# Mutations in a minibinder against a cupin from Natronobacterium gregoryi

An aspartate in a loop, near a second aspartate and a pair of alanines, marked the binding site on this cupin from Natronobacterium gregoryi. The site also took in a largely hydrophobic strand near the protein's C-terminus. All structures and outcomes below were computed, not measured, with each effect on binding judged from a structure prediction model's assessment of the interface.

Target sequence: MPDPEPLLRSSEEIEYESVDAADGLQKGVLLDDSHGAPNFALRRFVLEPGTDVPAHTNEVEHEQYVLEGEYTVGIGDEEYELSAGDSLLVPAGTVHWYRNESDNPGAFLCAVPNGDDEIVLQDSQ

Starting minibinder, 83 residues: SLDPREFAGMKVKNPEEVAEEVLKEMLKKLNAELVDKKAERDGDTLTVRVVLRSKEKGKEKVISIIFKKDKNGLYTVYLRIPN

A model of the two together, with the target as the first chain:
Amino acid sequence: MPDPEPLLRSSEEIEYESVDAADGLQKGVLLDDSHGAPNFALRRFVLEPGTDVPAHTNEVEHEQYVLEGEYTVGIGDEEYELSAGDSLLVPAGTVHWYRNESDNPGAFLCAVPNGDDEIVLQDSQ
Amino acid sequence: SLDPREFAGMKVKNPEEVAEEVLKEMLKKLNAELVDKKAERDGDTLTVRVVLRSKEKGKEKVISIIFKKDKNGLYTVYLRIPN
Repeated sequence: MPDPEPLLRSSEEIEYESVDAADGLQKGVLLDDSHGAPNFALRRFVLEPGTDVPAHTNEVEHEQYVLEGEYTVGIGDEEYELSAGDSLLVPAGTVHWYRNESDNPGAFLCAVPNGDDEIVLQDSQ
Repeated sequence: SLDPREFAGMKVKNPEEVAEEVLKEMLKKLNAELVDKKAERDGDTLTVRVVLRSKEKGKEKVISIIFKKDKNGLYTVYLRIPN
């Protein structure tokens, strides 16, 4: 294991990638085990205007903090509108979806345990 | 062309045939080539794990096409994709 060292990454260093589960979903890995963080990964996700992330599960829990925008999350039979400053816990195996129907991007910070974080698509709609 | 994500949630009788169809659509949509393919059966679950390489950037991705059989012999399709 590498020894932990202090690390600052500027916003310009973060490379965002499209996430194949949904058109308009972008992911930036801020810090994870490859940077010397031993326990969890910190990611920033962007929901471009009009993005619809289909119903899915994750094999690990996701802890989220809304950074900007307003968008909807569906969990089970319930829908919630999220806005900047809200926190969301999605337990492992919980079916959920997101929809950004606004004209503005939405964004959230996401913490997960280190390791593979995969999306299991449940239904296209 | 058919979006491979639309296969998620489908009920199918012939999982091996559907797996090939899903893979074909994934390669086309992602502009990728197949690097590896492995099928595993564990009870009522058939998992087809594929490694795809982007033709543009050369980056590899691991995707799994999962079929879970119910008591009537129909399989539900799931897609496991990198997040």

In the starting model, the binder's fifth strand paired with the target strand at Ile119 and Leu121, while binder Arg5 reached the target loop from Asp20 to Asp23. A script chose the mutations and applied each to the best design so far.

## Step 1: Leu79Tyr

Binder Leu79, in the fifth strand, formed a backbone hydrogen bond with target Leu121 and rested against that residue. With tyrosine there, the design scored far below the starting one, which was retained. The variant could not be placed confidently on the target. The larger, more polar ring may have been hard to accommodate where the strands paired.

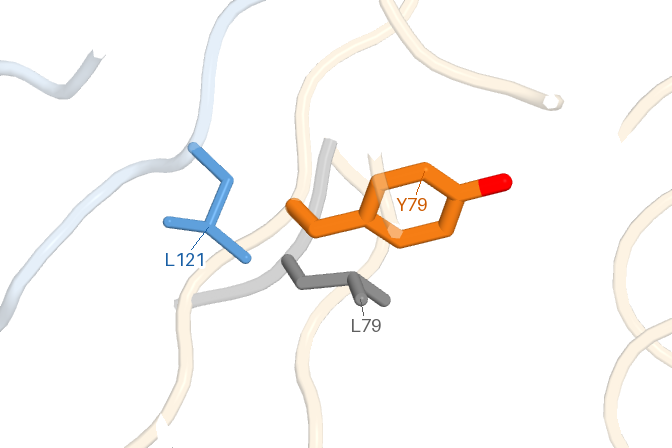
Leu79Tyr beside target Leu121, with the old side chain in gray, the new one in orange and target residues in blue. In every panel, a dashed line is a polar contact in that particular model; the description keeps to bonds found in a majority of the models.

## Step 2: Ile81Tyr

Further along the same strand, Ile81 was hydrogen-bonded through its backbone to target Ile119 and lay against Leu121. Predicted binding was essentially unchanged by tyrosine, and isoleucine stayed. The ring kept both interactions and also reached target Asp20 and Ala21. Contacts shifted elsewhere, with binder Asn83 losing touch with target Phe45, so gains and losses may have cancelled.

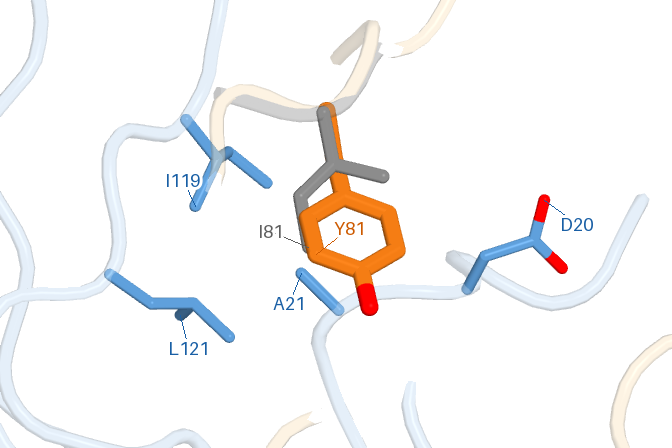
Ile81Tyr with target Asp20, Ala21, Ile119 and Leu121.

## Step 3: Pro82Ala

Pro82, at the end of the fifth strand, only grazed target Val19, Asp117 and Glu118. The alanine variant ranked far worse and was dropped. Its position on the target was uncertain. Such light contacts did not explain the loss, but proline restricts the backbone and may have held its neighbours in a shape suited to the target.

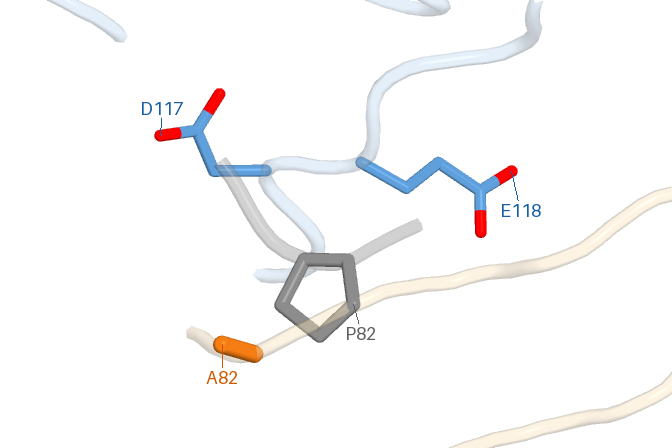
Pro82Ala near target Asp117 and Glu118.

## Step 4: Pro4Phe

Pro4, in the binder's N-terminal loop, had no consistent contact with the target. Phenylalanine was computed to be favorable, and this variant became the best design so far. The ring itself only brushed target Asp20, but binder Leu30 and Ile81 now also rested against that aspartate. The benefit may therefore have been indirect, arising from how the surrounding binder residues settled around the target loop.

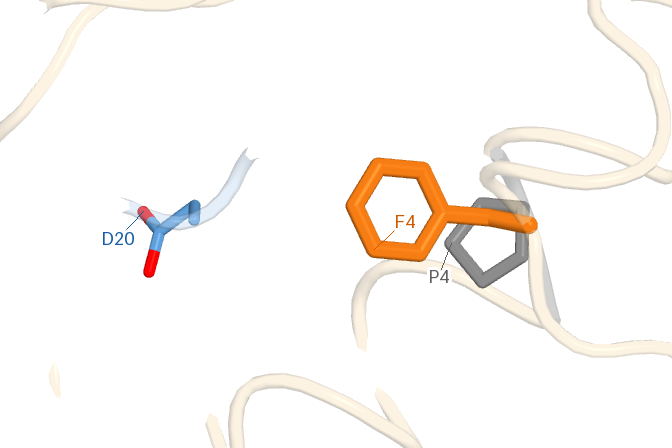
Pro4Phe near target Asp20.

## Step 5: Tyr78Leu

Tyr78, in the fifth strand, lay against target Val120 and Gln122. The leucine variant scored about level with the Phe4 design and was not adopted. Leucine kept the contact with Gln122 but lost the one with Val120, suggesting that the full reach of the aromatic ring was dispensable.

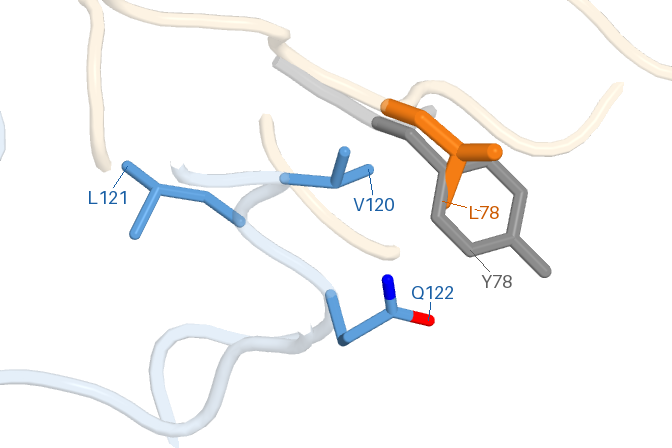
Tyr78Leu with target Val120, Leu121 and Gln122.

## Step 6: Arg5Gln

Arg5, in the N-terminal loop, donated a hydrogen bond to the backbone of target Asp20, formed a salt bridge with Asp23 and leaned on Ala21, Ala22 and Leu121. Glutamine sharply reduced predicted binding, so arginine was kept. No reliable bound arrangement emerged. Glutamine can donate hydrogen bonds, but it is shorter and neutral, and probably could not replace arginine's hold on this acidic loop.

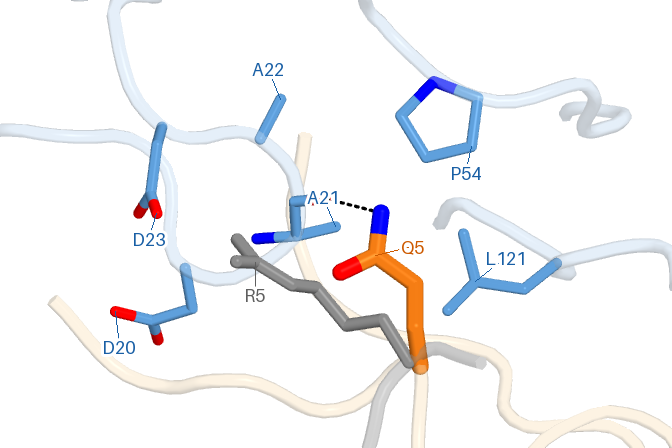
Arg5Gln with target Asp20, Ala21, Ala22, Asp23 and Leu121.

## Step 7: Phe4Leu

Phe4 made only glancing contact with target Asp20. With leucine in its place, the design ranked far worse, and phenylalanine remained. The model no longer settled on a clear binding mode. The small contact did not account for so large a change, though the result suggested that hydrophobicity alone was insufficient here.

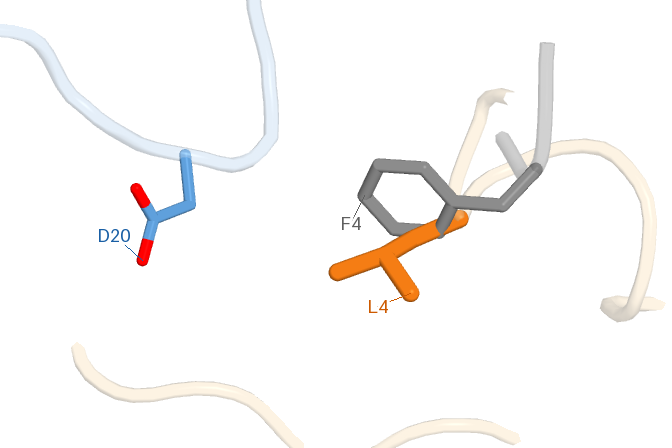
Phe4Leu near target Asp20.

## Step 8: Arg5Ala

This mutation returned to Arg5, which contacted the target loop from Asp20 to Asp23 as well as Leu121. Alanine was computed to be strongly unfavorable and was discarded. As with glutamine, the complex could not be modelled with confidence. A methyl group offers no charge, hydrogen bond donor or reach, so the link to the loop was presumably lost.

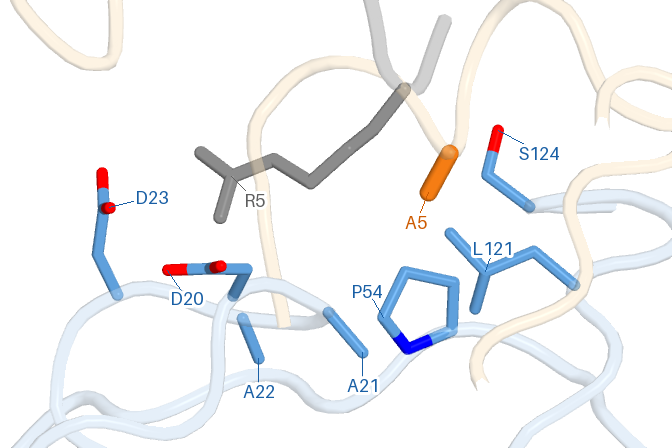
Arg5Ala, with the variant laid onto the earlier design's pose, near target Asp20 to Asp23 and Leu121.

## Step 9: Arg5His

Histidine was next placed at Arg5, the partner of target Asp23 and of the Asp20 backbone. The modelled interaction got weaker, though less severely than with glutamine or alanine, and arginine again stayed. Histidine preserved the hydrogen bond to Asp20 and the contacts with Ala21 and Leu121, but lost Ala22 and the salt bridge to Asp23. Being shorter and mostly uncharged, it apparently filled only part of arginine's role.

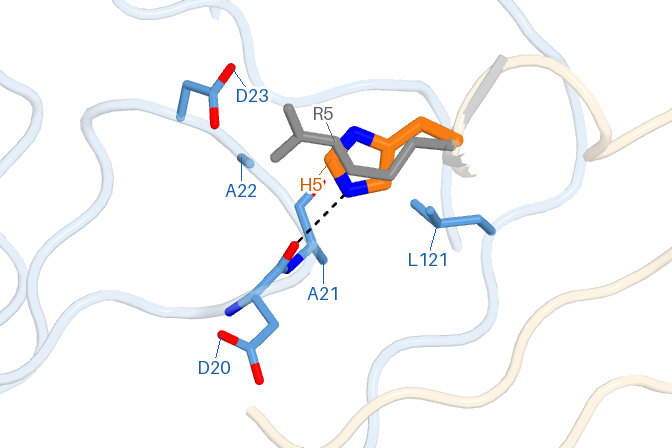
Arg5His with target Asp20, Ala21, Ala22, Asp23 and Leu121.

## Step 10: Lys29Ser

Lys29, in the binder's first helix, formed another salt bridge with target Asp23. Serine left predicted binding about the same and was not carried forward. It had no lasting contact with the target. Meanwhile, binder Arg5 gained a hydrogen bond to the backbone of target Ala21, and binder Asp3 no longer sat near the like charge of Asp23. These shifts may have compensated, or the lysine's salt bridge may have contributed little.

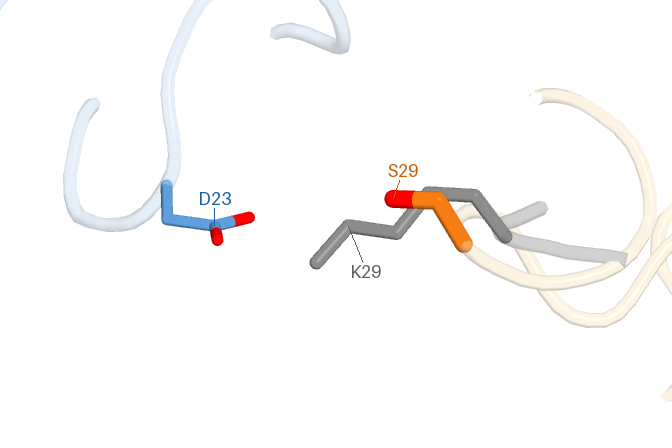
Lys29Ser near target Asp23.

## Step 11: Leu79Ile

Leu79 touched target Leu121 and shared a backbone hydrogen bond with it. The isoleucine variant scored above the Phe4 design and replaced it as the best design so far. The hydrogen bond persisted and no new contact appeared, so the contacts did not explain the gain. Beta-branched residues favor extended backbones, and isoleucine may have steadied the paired strand without the bulk of the tyrosine tried earlier.

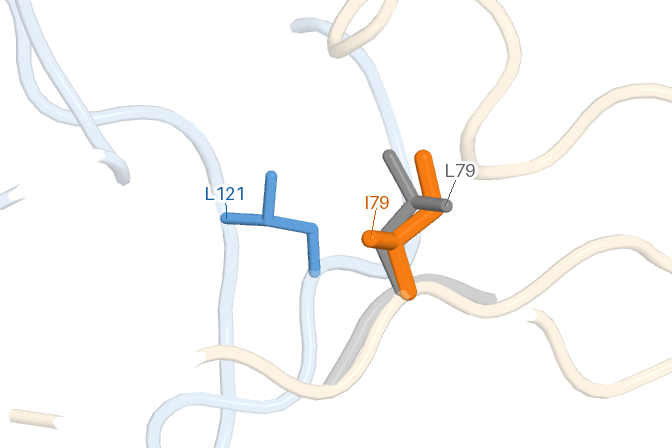
Leu79Ile beside target Leu121.

## Step 12: Leu30Tyr

Leu30, in the first helix, rested against target Asp20. Tyrosine reduced predicted binding, and leucine was retained. The ring kept the contact and even added a hydrogen bond to Asp20. That bond may not have repaid the cost of fitting a larger side chain and displacing water from the polar groups.

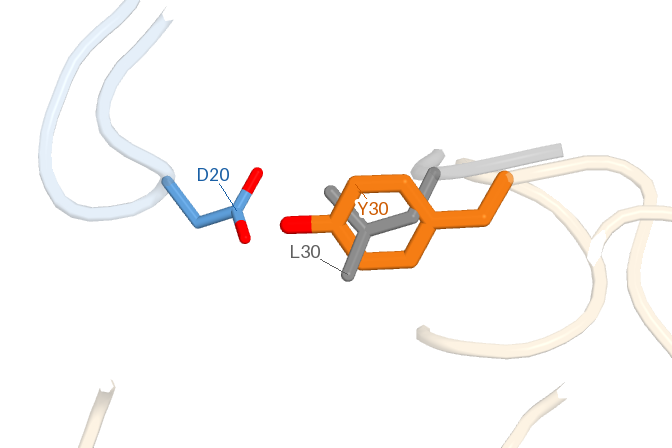
Leu30Tyr beside target Asp20.

## Step 13: Phe4Tyr

This mutation added a hydroxyl to Phe4, the ring that skimmed target Asp20. The variant ranked worse and was set aside. Tyrosine touched Asp20 just as lightly. Binder Arg5 gained a hydrogen bond to the backbone of target Ala21, but binder Ile81 lost the contact with Asp20 that had appeared with Phe4. The hydroxyl may have disturbed the local fit.

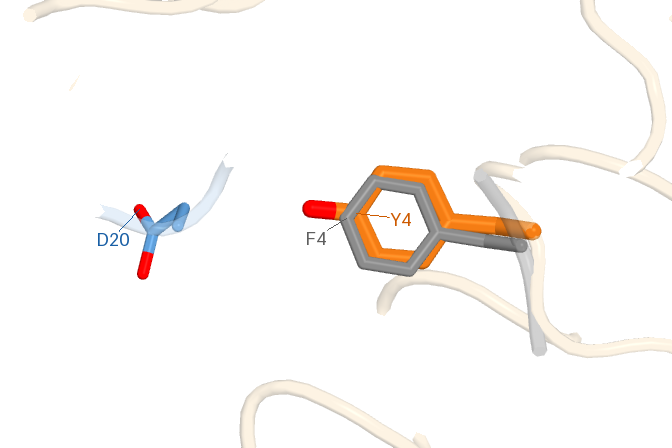
Phe4Tyr near target Asp20.

## Step 14: Asn83Leu

The binder's C-terminal Asn83 contacted target Phe45, Asp117, Glu118 and Ile119. Its backbone was hydrogen-bonded to Lys27 and Asp117, and its side chain to Asp117 as well. The modelled interaction got stronger with leucine, making this the best design so far.

Leucine gave up the side-chain hydrogen bond and the Glu118 contact but kept the rest. Binder Ile81 also came to rest against target Ile119, and Arg5 gained a hydrogen bond to the Ala21 backbone. A nonpolar side chain probably suited the patch formed by Phe45 and Ile119 better than an amide did.

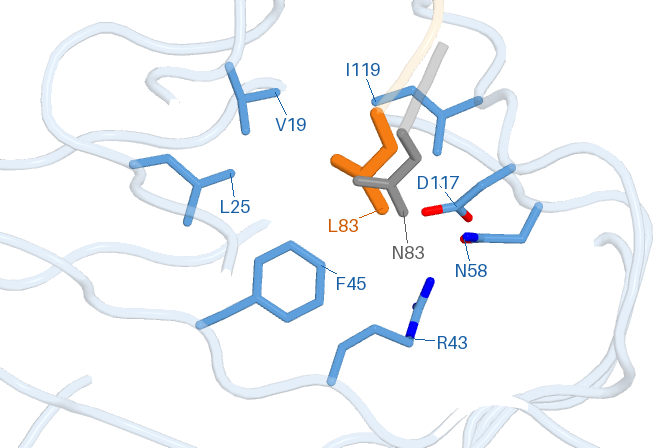
Asn83Leu among target Val19, Leu25, Arg43, Phe45, Asn58, Asp117 and Ile119.

## Step 15: Phe4Arg

Phe4, still at the fringe of target Asp20, was changed to arginine. The design scored far below the Leu83 design, which was kept. Despite the nearby acidic loop, the new arginine found no stable partner on the target. Neighbouring Arg5 also lost its hydrogen bonds to the backbone of target Asp20 and Ala21, along with its close fit against Ala21. The loss of the ring may have unsettled this end of the binder.

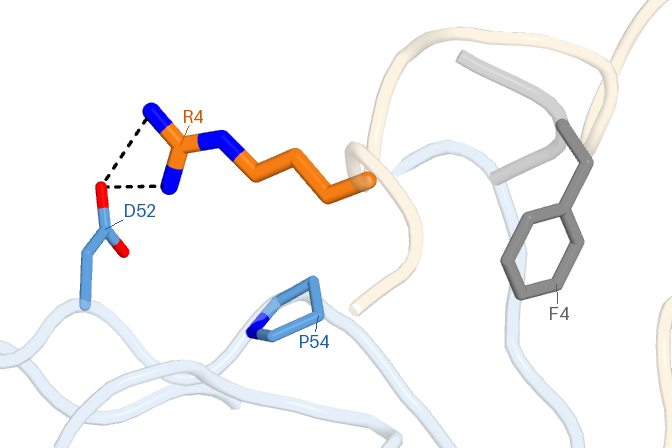
Phe4Arg, with the old binder laid onto the new pose, near target Asp52 and Pro54.

## Step 16: Leu30Lys

Lysine replaced Leu30, the helix residue lying against target Asp20. The change was computed to be unfavorable and was not kept. Lysine formed a salt bridge with Asp20, but binder Lys59 lost its own with target Glu17. Arg5 gained contact with target Ala22 while losing its hydrogen bond to Ala21. Binder Lys61 had paired with Asp20 in the starting model, so another positive charge may have offered less than leucine's nonpolar surface.

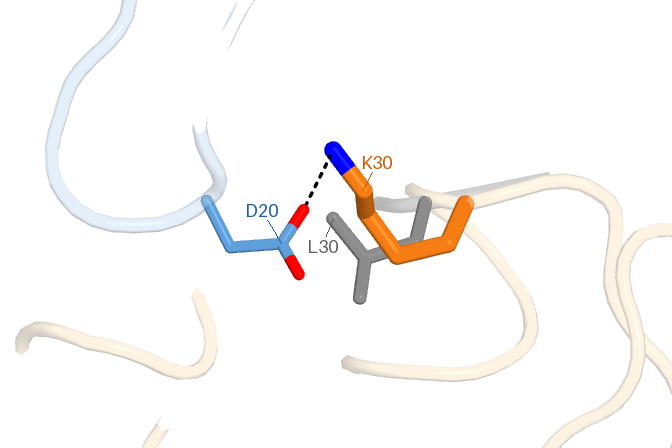
Leu30Lys beside target Asp20.

## Step 17: Leu30Glu

Glutamate was then tried in place of Leu30, beside the same target Asp20. Predicted binding was reduced, and leucine stayed. The new carboxylate sat close to that of Asp20, and binder Arg5 lost its hydrogen bond to target Ala21. Repulsion probably contributed, but since lysine and tyrosine also ranked worse, the broader preference seemed to be for a moderately sized nonpolar residue.

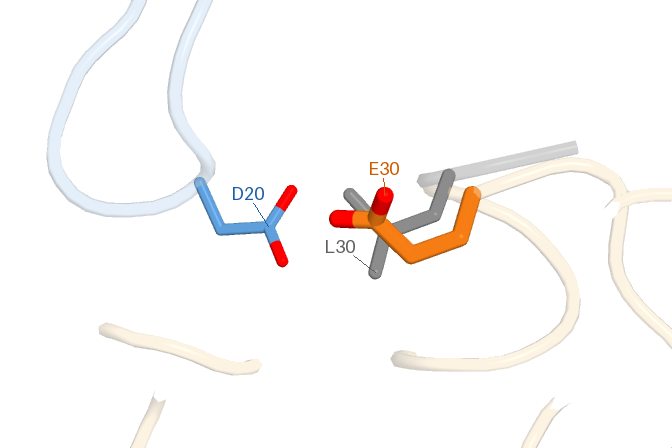
Leu30Glu beside target Asp20.

## Step 18: Leu83Lys

Leu83 lay against target Phe45, Asp117 and Ile119, with its backbone hydrogen-bonded to Lys27 and Asp117. The modelled interaction became much weaker with lysine, and leucine was retained. Lysine formed a salt bridge with Asp117 but came close to the positive charge of target Arg43. The backbone hydrogen bonds and the contacts with Phe45 and Ile119 disappeared, as did the contact between binder Ile81 and Ile119. The charge probably pulled the terminus away from the hydrophobic patch.

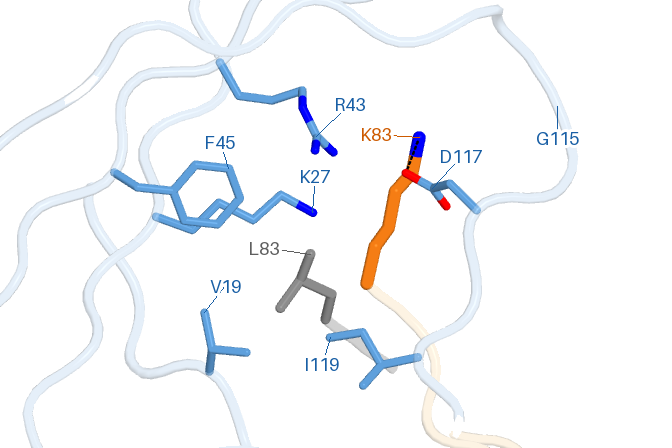
Leu83Lys among target Val19, Lys27, Arg43, Phe45, Asp117 and Ile119.

## The best design and the target's preferences

The best design overall carried Pro4Phe + Leu79Ile + Asn83Leu. It ranked far better than the starting design, and its interface was predicted with confidence.

Final sequence: SLDFREFAGMKVKNPEEVAEEVLKEMLKKLNAELVDKKAERDGDTLTVRVVLRSKEKGKEKVISIIFKKDKNGLYTVYIRIPL

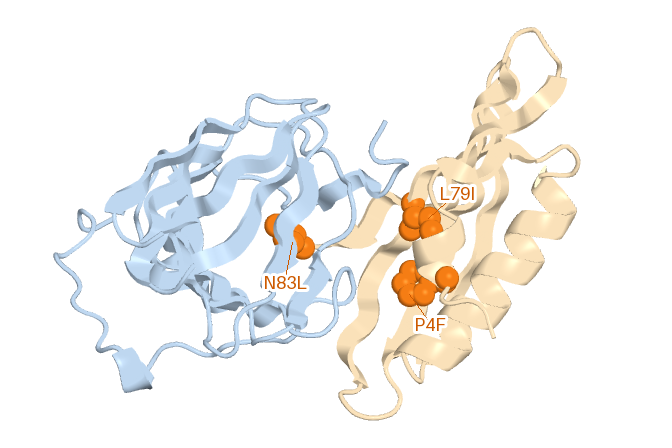
The whole final complex, with the target in pale blue, the binder in pale orange and the side chains that differ from the start as orange spheres.

The predictions favored a binder that paired a strand with target Ile119 and Leu121 while gripping the loop from Asp20 to Asp23. Along that binder strand, isoleucine was preferred at position 79, where tyrosine was costly, and proline was much preferred to alanine at 82. Positions 78 and 81 were more tolerant, accepting leucine and tyrosine respectively. At position 83, leucine ranked best against target Phe45 and Ile119, while a positive charge near target Arg43 fared poorly.

At the acidic loop, the predictions favored arginine at binder position 5, probably for its combined length, charge and hydrogen bonding. They also favored phenylalanine at position 4, for reasons its contacts left unclear, and leucine at 30. The salt bridge from binder Lys29 was dispensable. Above all, the predictions argued against shortening Arg5 and against trading the favored nonpolar side chains at 4, 30 and 83 for polar or charged ones, even when that added a hydrogen bond or salt bridge.